Minibinder design against a bacterial cupin domain-containing protein

The target was a cupin domain-containing protein from bacteria.

Target sequence: MKKAVIFLCLLAGTLAAQEARVTPLLSKDLPDLPGKEGRMIIVNYPPGGSTAVHRHNADVFVYVMEGSVVMQVKGGKQMTLTAGQSFYEAPGDIHLVSKNASTTAPAKFVVFFVTDKGAPISTPVK

Starting binder sequence: GSSGEKLFRAFLSFLKDLLKQNPDDKEPAFPVFHAVLKFYYEVQGLEISDEEIREAFEEFVKENLS

Predicted complex (target, then binder):
């Protein structure tokens, strides 16, 4: 093998382990809000995990169940949230930062969305 | 009434369905209830304590899961 450095870069580059694990819990129409659906998911971040910059066309409610996460919408204050704390995003907000605050411990949070029926939960921001 | 009241009522109905679907999925129910109720109070310029939120959740569960 030419390069032991290549092996170390591959180990350091296991960014696939940085990706969120998303577990859907329930998705259904909201009769009291015609044209809307509710969606609830659990997100587990591995140590150092993050989500790319994105936009929601939804009301988004976040509660941190375990660990710590850093959250920021564009134009807003960056916040570090620990277990028991919550975070809200309005429709059209750009989510600039969503990441595990720790490089050594996982984080877990629940998310509830109110979206238009059939709309994507998020769209990338260029 | 207001659009905030409709959103909160829709959320409570959604949460009833979650709790009925799988009793073992109760753990995420309080977290989401906390986030939504706190937001509902805050947009009205009102405050609610963590203890008051927990009491409201326990009453909600009692009324809907008997």
């Amino acid at each position: 093998m030419k390069k032991a450095v290549i092996f170390l870069c591959l180990l350091a580059g296991t960014l696939a382990a940085q990706e969120a694990r998303v577990t859907p819990l329930l998705s259904k129409d909201l009769p009291d809000l015609p044209g809307k659906e509710g969606r609830m998911i659990i997100v587990n971040y591995p140590p150092g995990g993050s989500t790319a910059v994105h936009r929601h066309n939804a009301d988004v409610f976040v509660y941190v169940m375990e660990g710590s996460v850093v959250m920021q919408v564009k134009g807003g204050k960056q916040m570090t949230l620990t277990a028991g704390q919550s975070f809200y995003e309005a429709p059209g907000d750009i989510h600039l930062v969503s990441k595990n605050a720790s490089t050594t411990a996982p984080a877990k949070f629940v998310v509830f969305f109110v979206t238009d029926k059939g709309a994507p939960i998020s769209t990338p921001v260029k | 009434g207001s659009s905030g009241e409709k959103l909160f009522r829709a959320f409570l109905s959604f949460l009833k369905d979650l709790l009925k679907q799988n009793p073992d999925d109760k753990e995420p129910a309080f977290p989401v209830f906390h986030a939504v109720l706190k937001f509902y109070y805050e947009v009205q310029g009102l405050e609610i304590s963590d203890e008051e939120i927990r009491e409201a959740f326990e009453e909600f569960v009692k009324e809907n899961l008997s």

All structures and outcomes here came from computational prediction rather than measurement, and real binding may differ.

Round 1 made P28A in the starting binder, which served as the first template. P28, in helix 2, rested against target L25 and V110. For this variant, predicted binding affinity declined sharply. Alanine lost both contacts and only grazed target M40, while binder F14 lost target R39. This template probably relied on the proline ring for contact or rigidity, and it was retained.

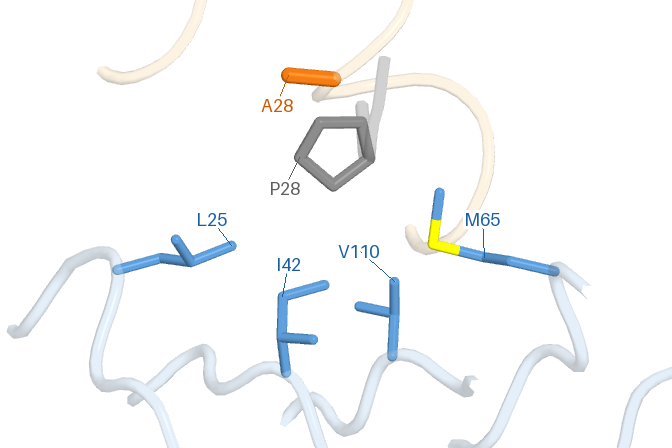
P28A near target L25, I42, M65 and V110, with the old side chain gray, the new one orange and target residues blue. Dashes in these pictures mark polar contacts in a single prediction; the text goes by what most predictions agree on, which may be fewer bonds.

Round 2 made F11V in helix 1, where the phenylalanine lay against target F112. The substitution was predicted to favor binding, and the variant became the template. Valine still met F112. Binder L7 gained target D59 and binder F30 gained target Y63, while binder P31 traded target M65 for V110. Binder F14 lost target R39 and binder P28 lost target L25. The smaller side chain may have let both helices settle differently against the target's strands.

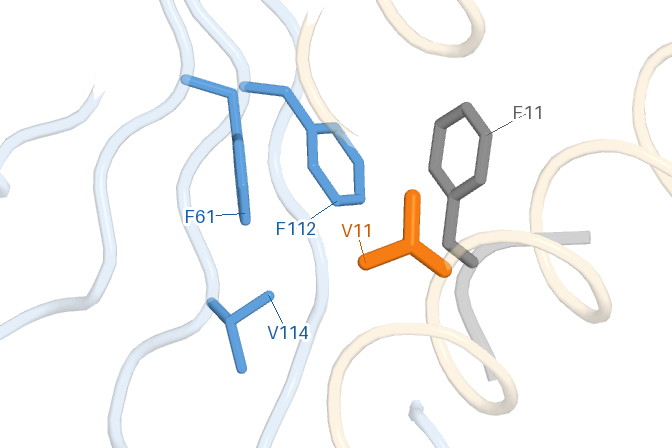
F11V beside target F61, F112 and V114.

Round 3 made K26E in helix 2, at a lysine with no lasting target contact. What this did, basically, was reduce predicted binding. Glutamate found no partner either, although neighboring binder E27 reached target M65. The contacts did not explain the decline, and the template kept K26.

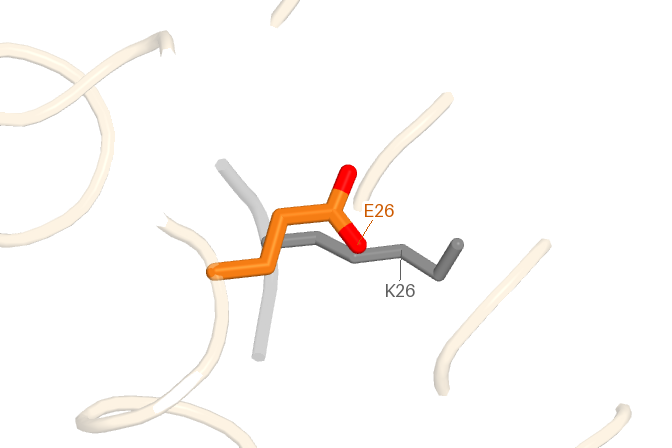
K26E, with no target residue close enough to draw.

Round 4 made L7Q in helix 1, where leucine sat against target D59, F61 and V114. The target was predicted to associate with this variant far less readily than with the template. Glutamine hydrogen-bonded to D59 but gave up the nonpolar contacts, and binder E27 again reached target M65. A polar amide was probably a poor exchange for leucine's cover of F61 and V114, so L7 stayed.

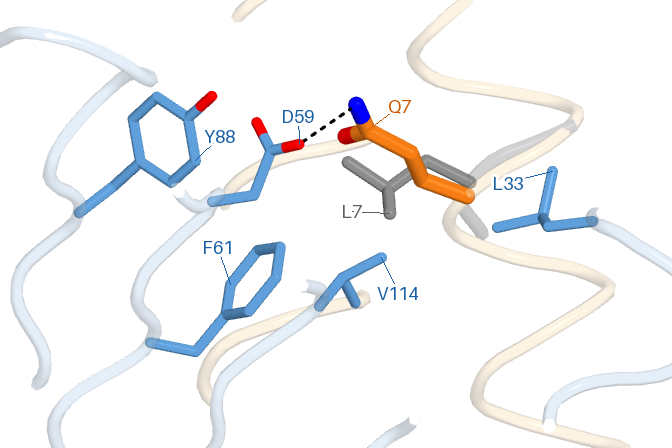
L7Q among target L33, D59, F61, Y88 and V114.

Round 5 made F14Y. This helix 1 phenylalanine was surrounded by target L26, K28, L30, G38 and F112. Modelled affinity declined for the variant. Tyrosine kept most of those neighbors, exchanged G38 for M40 and hydrogen-bonded to the backbone of L26. That bond may not have repaid the cost of fitting a hydroxyl into a largely nonpolar pocket. The template kept F14.

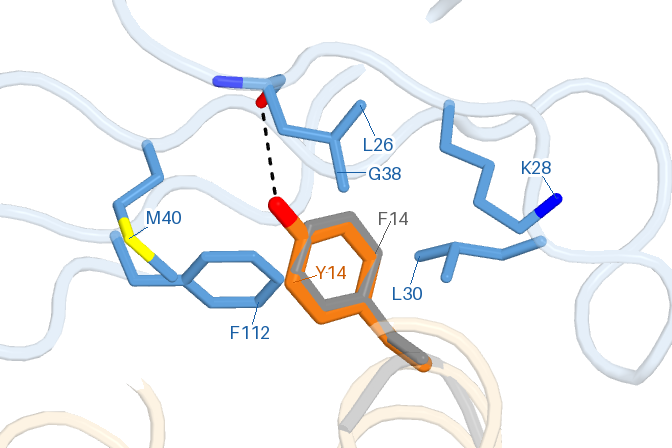
F14Y among target L26, K28, L30, G38, M40 and F112.

Round 6 made S13R in helix 1, where serine only brushed target D32. The substitution had an essentially neutral influence on predicted binding and was not adopted. Arginine leaned against target P31 and formed a salt bridge with D32. Charge pairs on a loop often gain little because water competes for both partners, which may have applied here.

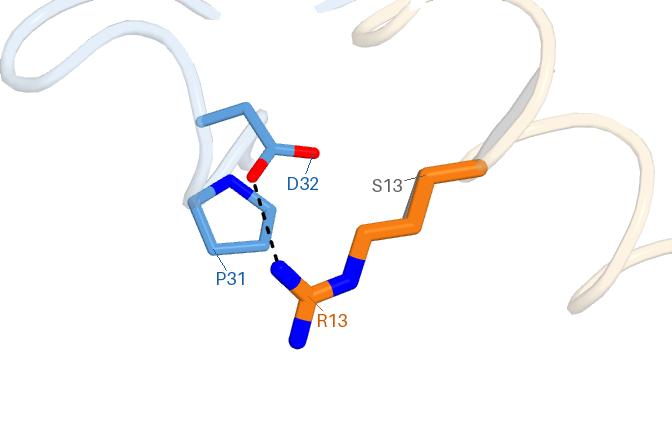
S13R beside target P31 and D32.

Round 7 made S13P, replacing the same serine near target D32. Its effect was to reduce predicted binding. Proline touched target P31, as arginine had, but it lacks the backbone NH needed for helical hydrogen bonding. It probably disturbed helix 1 right beside binder F14, and S13 remained.

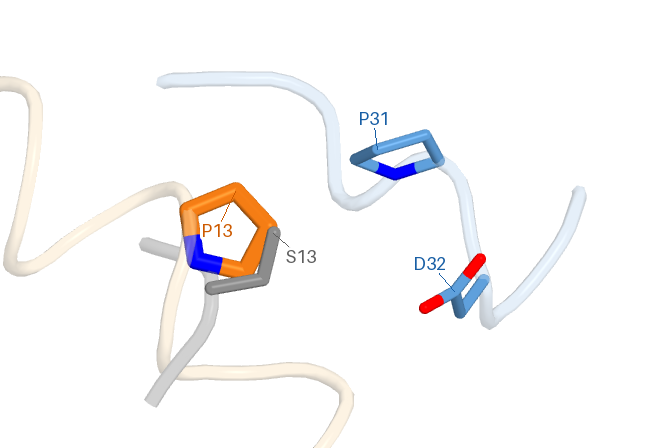
S13P beside target P31 and D32.

Round 8 made D25L in the loop between the binder's helices, where aspartate had no regular target partner. The variant was expected to associate more readily than the template, and replaced it. The new leucine nestled against target L25, L26 and M40. Binder N22 gained target L26 and binder P28 gained target L25 and M40, although binder H34 lost a hydrogen bond to the backbone of target G84. Covering this nonpolar patch probably drew the loop into the interface.

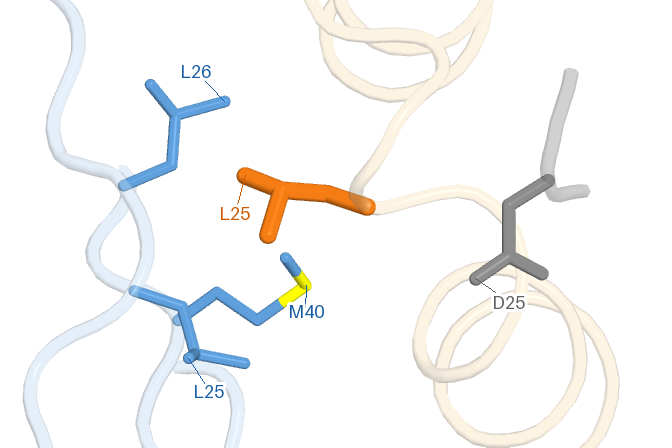
D25L near target L25, L26 and M40, with the old binder laid onto the new pose.

Round 9 made R9N in helix 1, at an arginine that now made only glancing contact with target D32. Predicted affinity held about steady. Asparagine was just as marginal a neighbor of D32, suggesting that the positive charge contributed little. The template was unchanged.

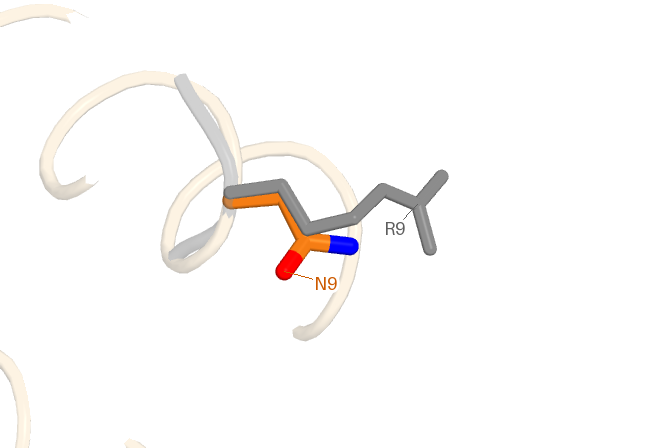
R9N, with no target residue near enough to be shown.

Round 10 made P31N in binder helix 2, where proline lay against target Y63 and V110. The substitution was roughly neutral for predicted binding and was not carried forward. Asparagine kept both contacts, and binder V32 gained target V110. Binder L7 lost target D59, and binder N22 and L25 lost target L26. The proline ring appeared dispensable, although this similarly sized replacement offered no advantage.

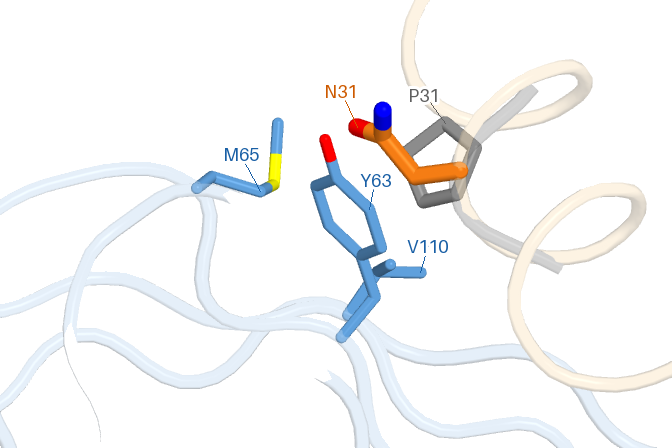
P31N beside target Y63, M65 and V110.

Round 11 made V32F in helix 2, where valine fitted against target M40 and F112. What this did was cut predicted binding severely. The variant could not be placed on the target with confidence, so no new contacts could be assigned. The aromatic ring was plausibly too large for the space, and V32 stayed.

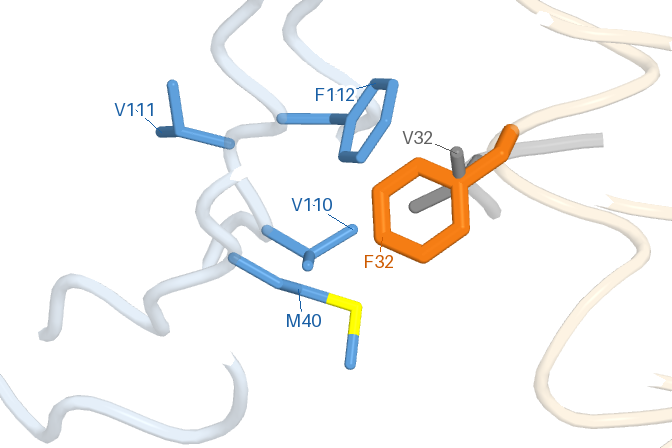
V32F with target M40, V110, V111 and F112.

Round 12 made V11I, adding one carbon to the binder valine that touched target F112. The target was predicted to associate with this variant much less readily, so V11 was retained. Isoleucine reached target F61 and V114 as well as F112, and binder S13 and H34 gained hydrogen bonds to target D32 and the G84 backbone, respectively. However, binder F14 lost target G38 and M40, and binder L18 also lost M40. The extra bulk may have levered helix 1 out of position, consistent with valine also outperforming phenylalanine here.

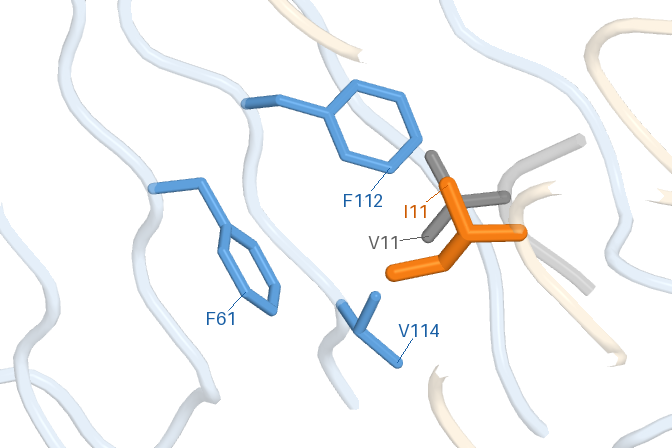
V11I beside target F61, F112 and V114.

Round 13 made P31G, removing the binder proline's ring from beside target Y63 and V110. Predicted affinity improved, and the variant became the template. Glycine only skimmed those residues, but binder P28 gained target I42 and M65, and binder A10 gained target L30. Binder L7 lost target D59 and V114, and binder N22 lost target L26. Since asparagine had been neutral, the benefit probably came from having no side chain, which may have let helix 2 sit more snugly.

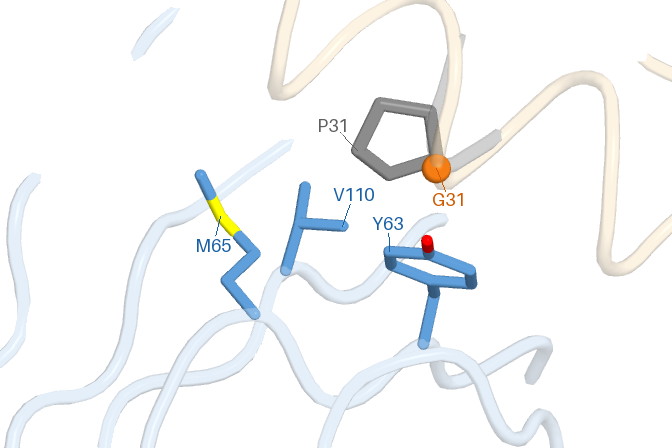
P31G beside target Y63, M65 and V110.

Round 14 made V32A, shortening the binder valine that now contacted target M40, V110 and F112. The substitution had little influence on predicted binding and was not adopted. Alanine kept only M40, and binder P28 lost target V110. Taken with V32F, this suggested that the site tolerated being underfilled much better than being crowded.

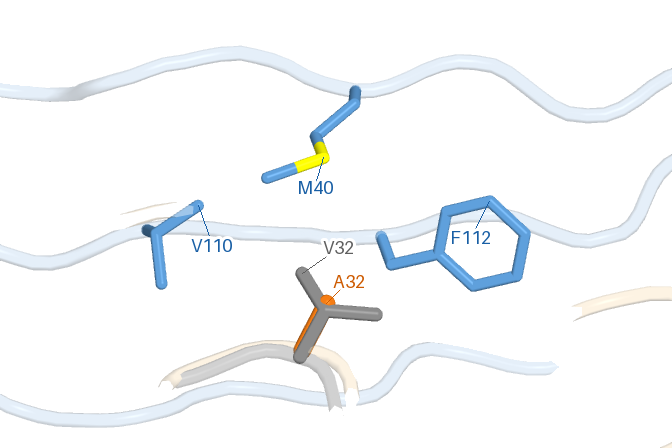
V32A beside target M40, V110 and F112.

Round 15 made P28A in the current template, where the proline rested against target I42, M65 and V110. It left predicted binding basically as it was, and P28 stayed. Alanine retained only M65. The same substitution had been very costly in round 1, so the intervening changes had apparently reduced the binder's dependence on this proline. The new leucine at binder position 25 could have supplied nearby support, but no variant isolated that effect.

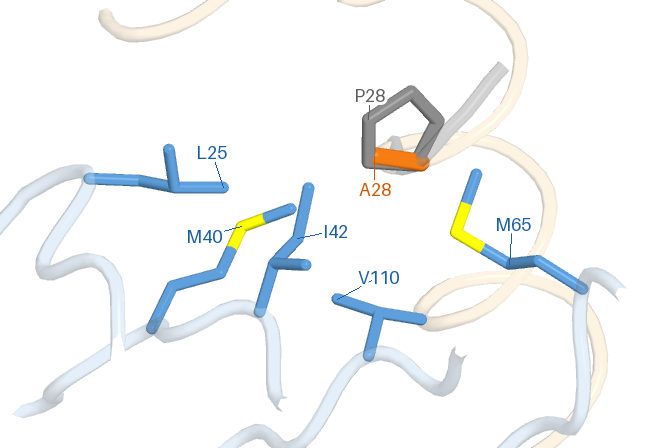
P28A near target L25, M40, I42, M65 and V110.

Round 16 made K6R in helix 1, where lysine lightly touched target D32 and L33. The variant was expected to associate about as readily as the template, which was retained. Arginine made the same faint contacts, as might be expected when one long, positive side chain replaces another at the interface rim.

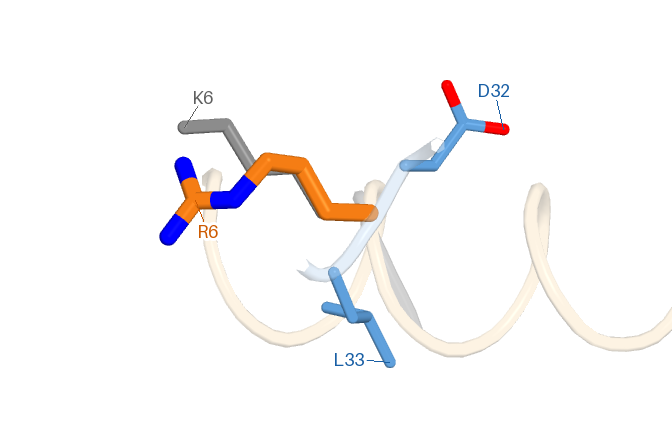
K6R near target D32 and L33.

Round 17 made F39H in helix 2, where phenylalanine lay against target F61 and Y88. Modelled affinity held roughly steady. Histidine preserved both contacts, suggesting that a smaller, more polar ring could serve beside these aromatic residues. The template kept F39.

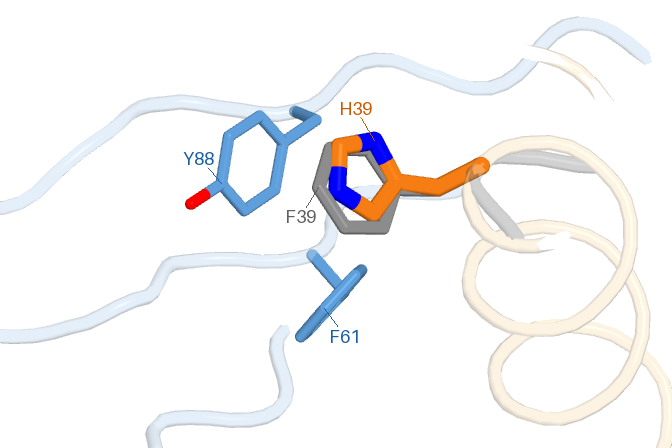
F39H beside target F61 and Y88.

The best design overall carried F11V, D25L and P31G. It was predicted to bind far better than the starting binder, with a confidently modelled interface.

Final binder sequence: GSSGEKLFRAVLSFLKDLLKQNPDLKEPAFGVFHAVLKFYYEVQGLEISDEEIREAFEEFVKENLS

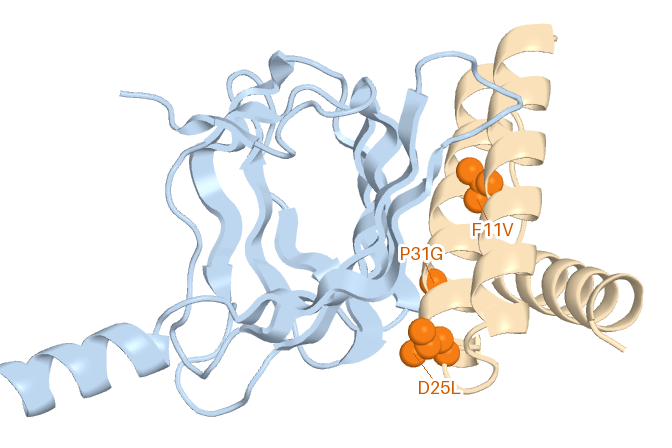
The final complex, with the target pale blue, the binder pale orange and side chains that differ from the start shown as orange spheres.

The predictions favored a binder that covered the target's nonpolar strand surface with carefully sized side chains. In helix 1, that meant leucine at position 7 against target F61, valine at 11 against target F112, and phenylalanine at 14 in the pocket lined by target L26, K28, L30, G38, M40 and F112. In the loop, leucine at 25 was preferred to aspartate beside target L25. Binder A10 against target L30 and L33, binder L18 against target L26 and M40, and the salt bridge from binder D17 to target K28 supported this arrangement, though none was varied.

In helix 2, the predictions favored glycine at 31 near target Y63 and V110, and a small nonpolar residue at 32 against target M40. Proline at 28 met target I42, M65 and V110, but mattered much less in the final design than at the start. Either ring tested at 39 suited target F61 and Y88. Binder F30 and H34 contacted target Y63, with H34 also hydrogen-bonding to target S86, and binder A35 and V36 covered target F61; these positions were untested.

The predictions disfavored anything tried that was larger than valine at 11 or 32, glutamine at 7, tyrosine at 14, proline at 13 and, for unclear reasons, glutamate at 26. Changing charged or polar residues near target D32 brought no predicted gain, and a new hydrogen bond or salt bridge was not in itself a sign of a better design.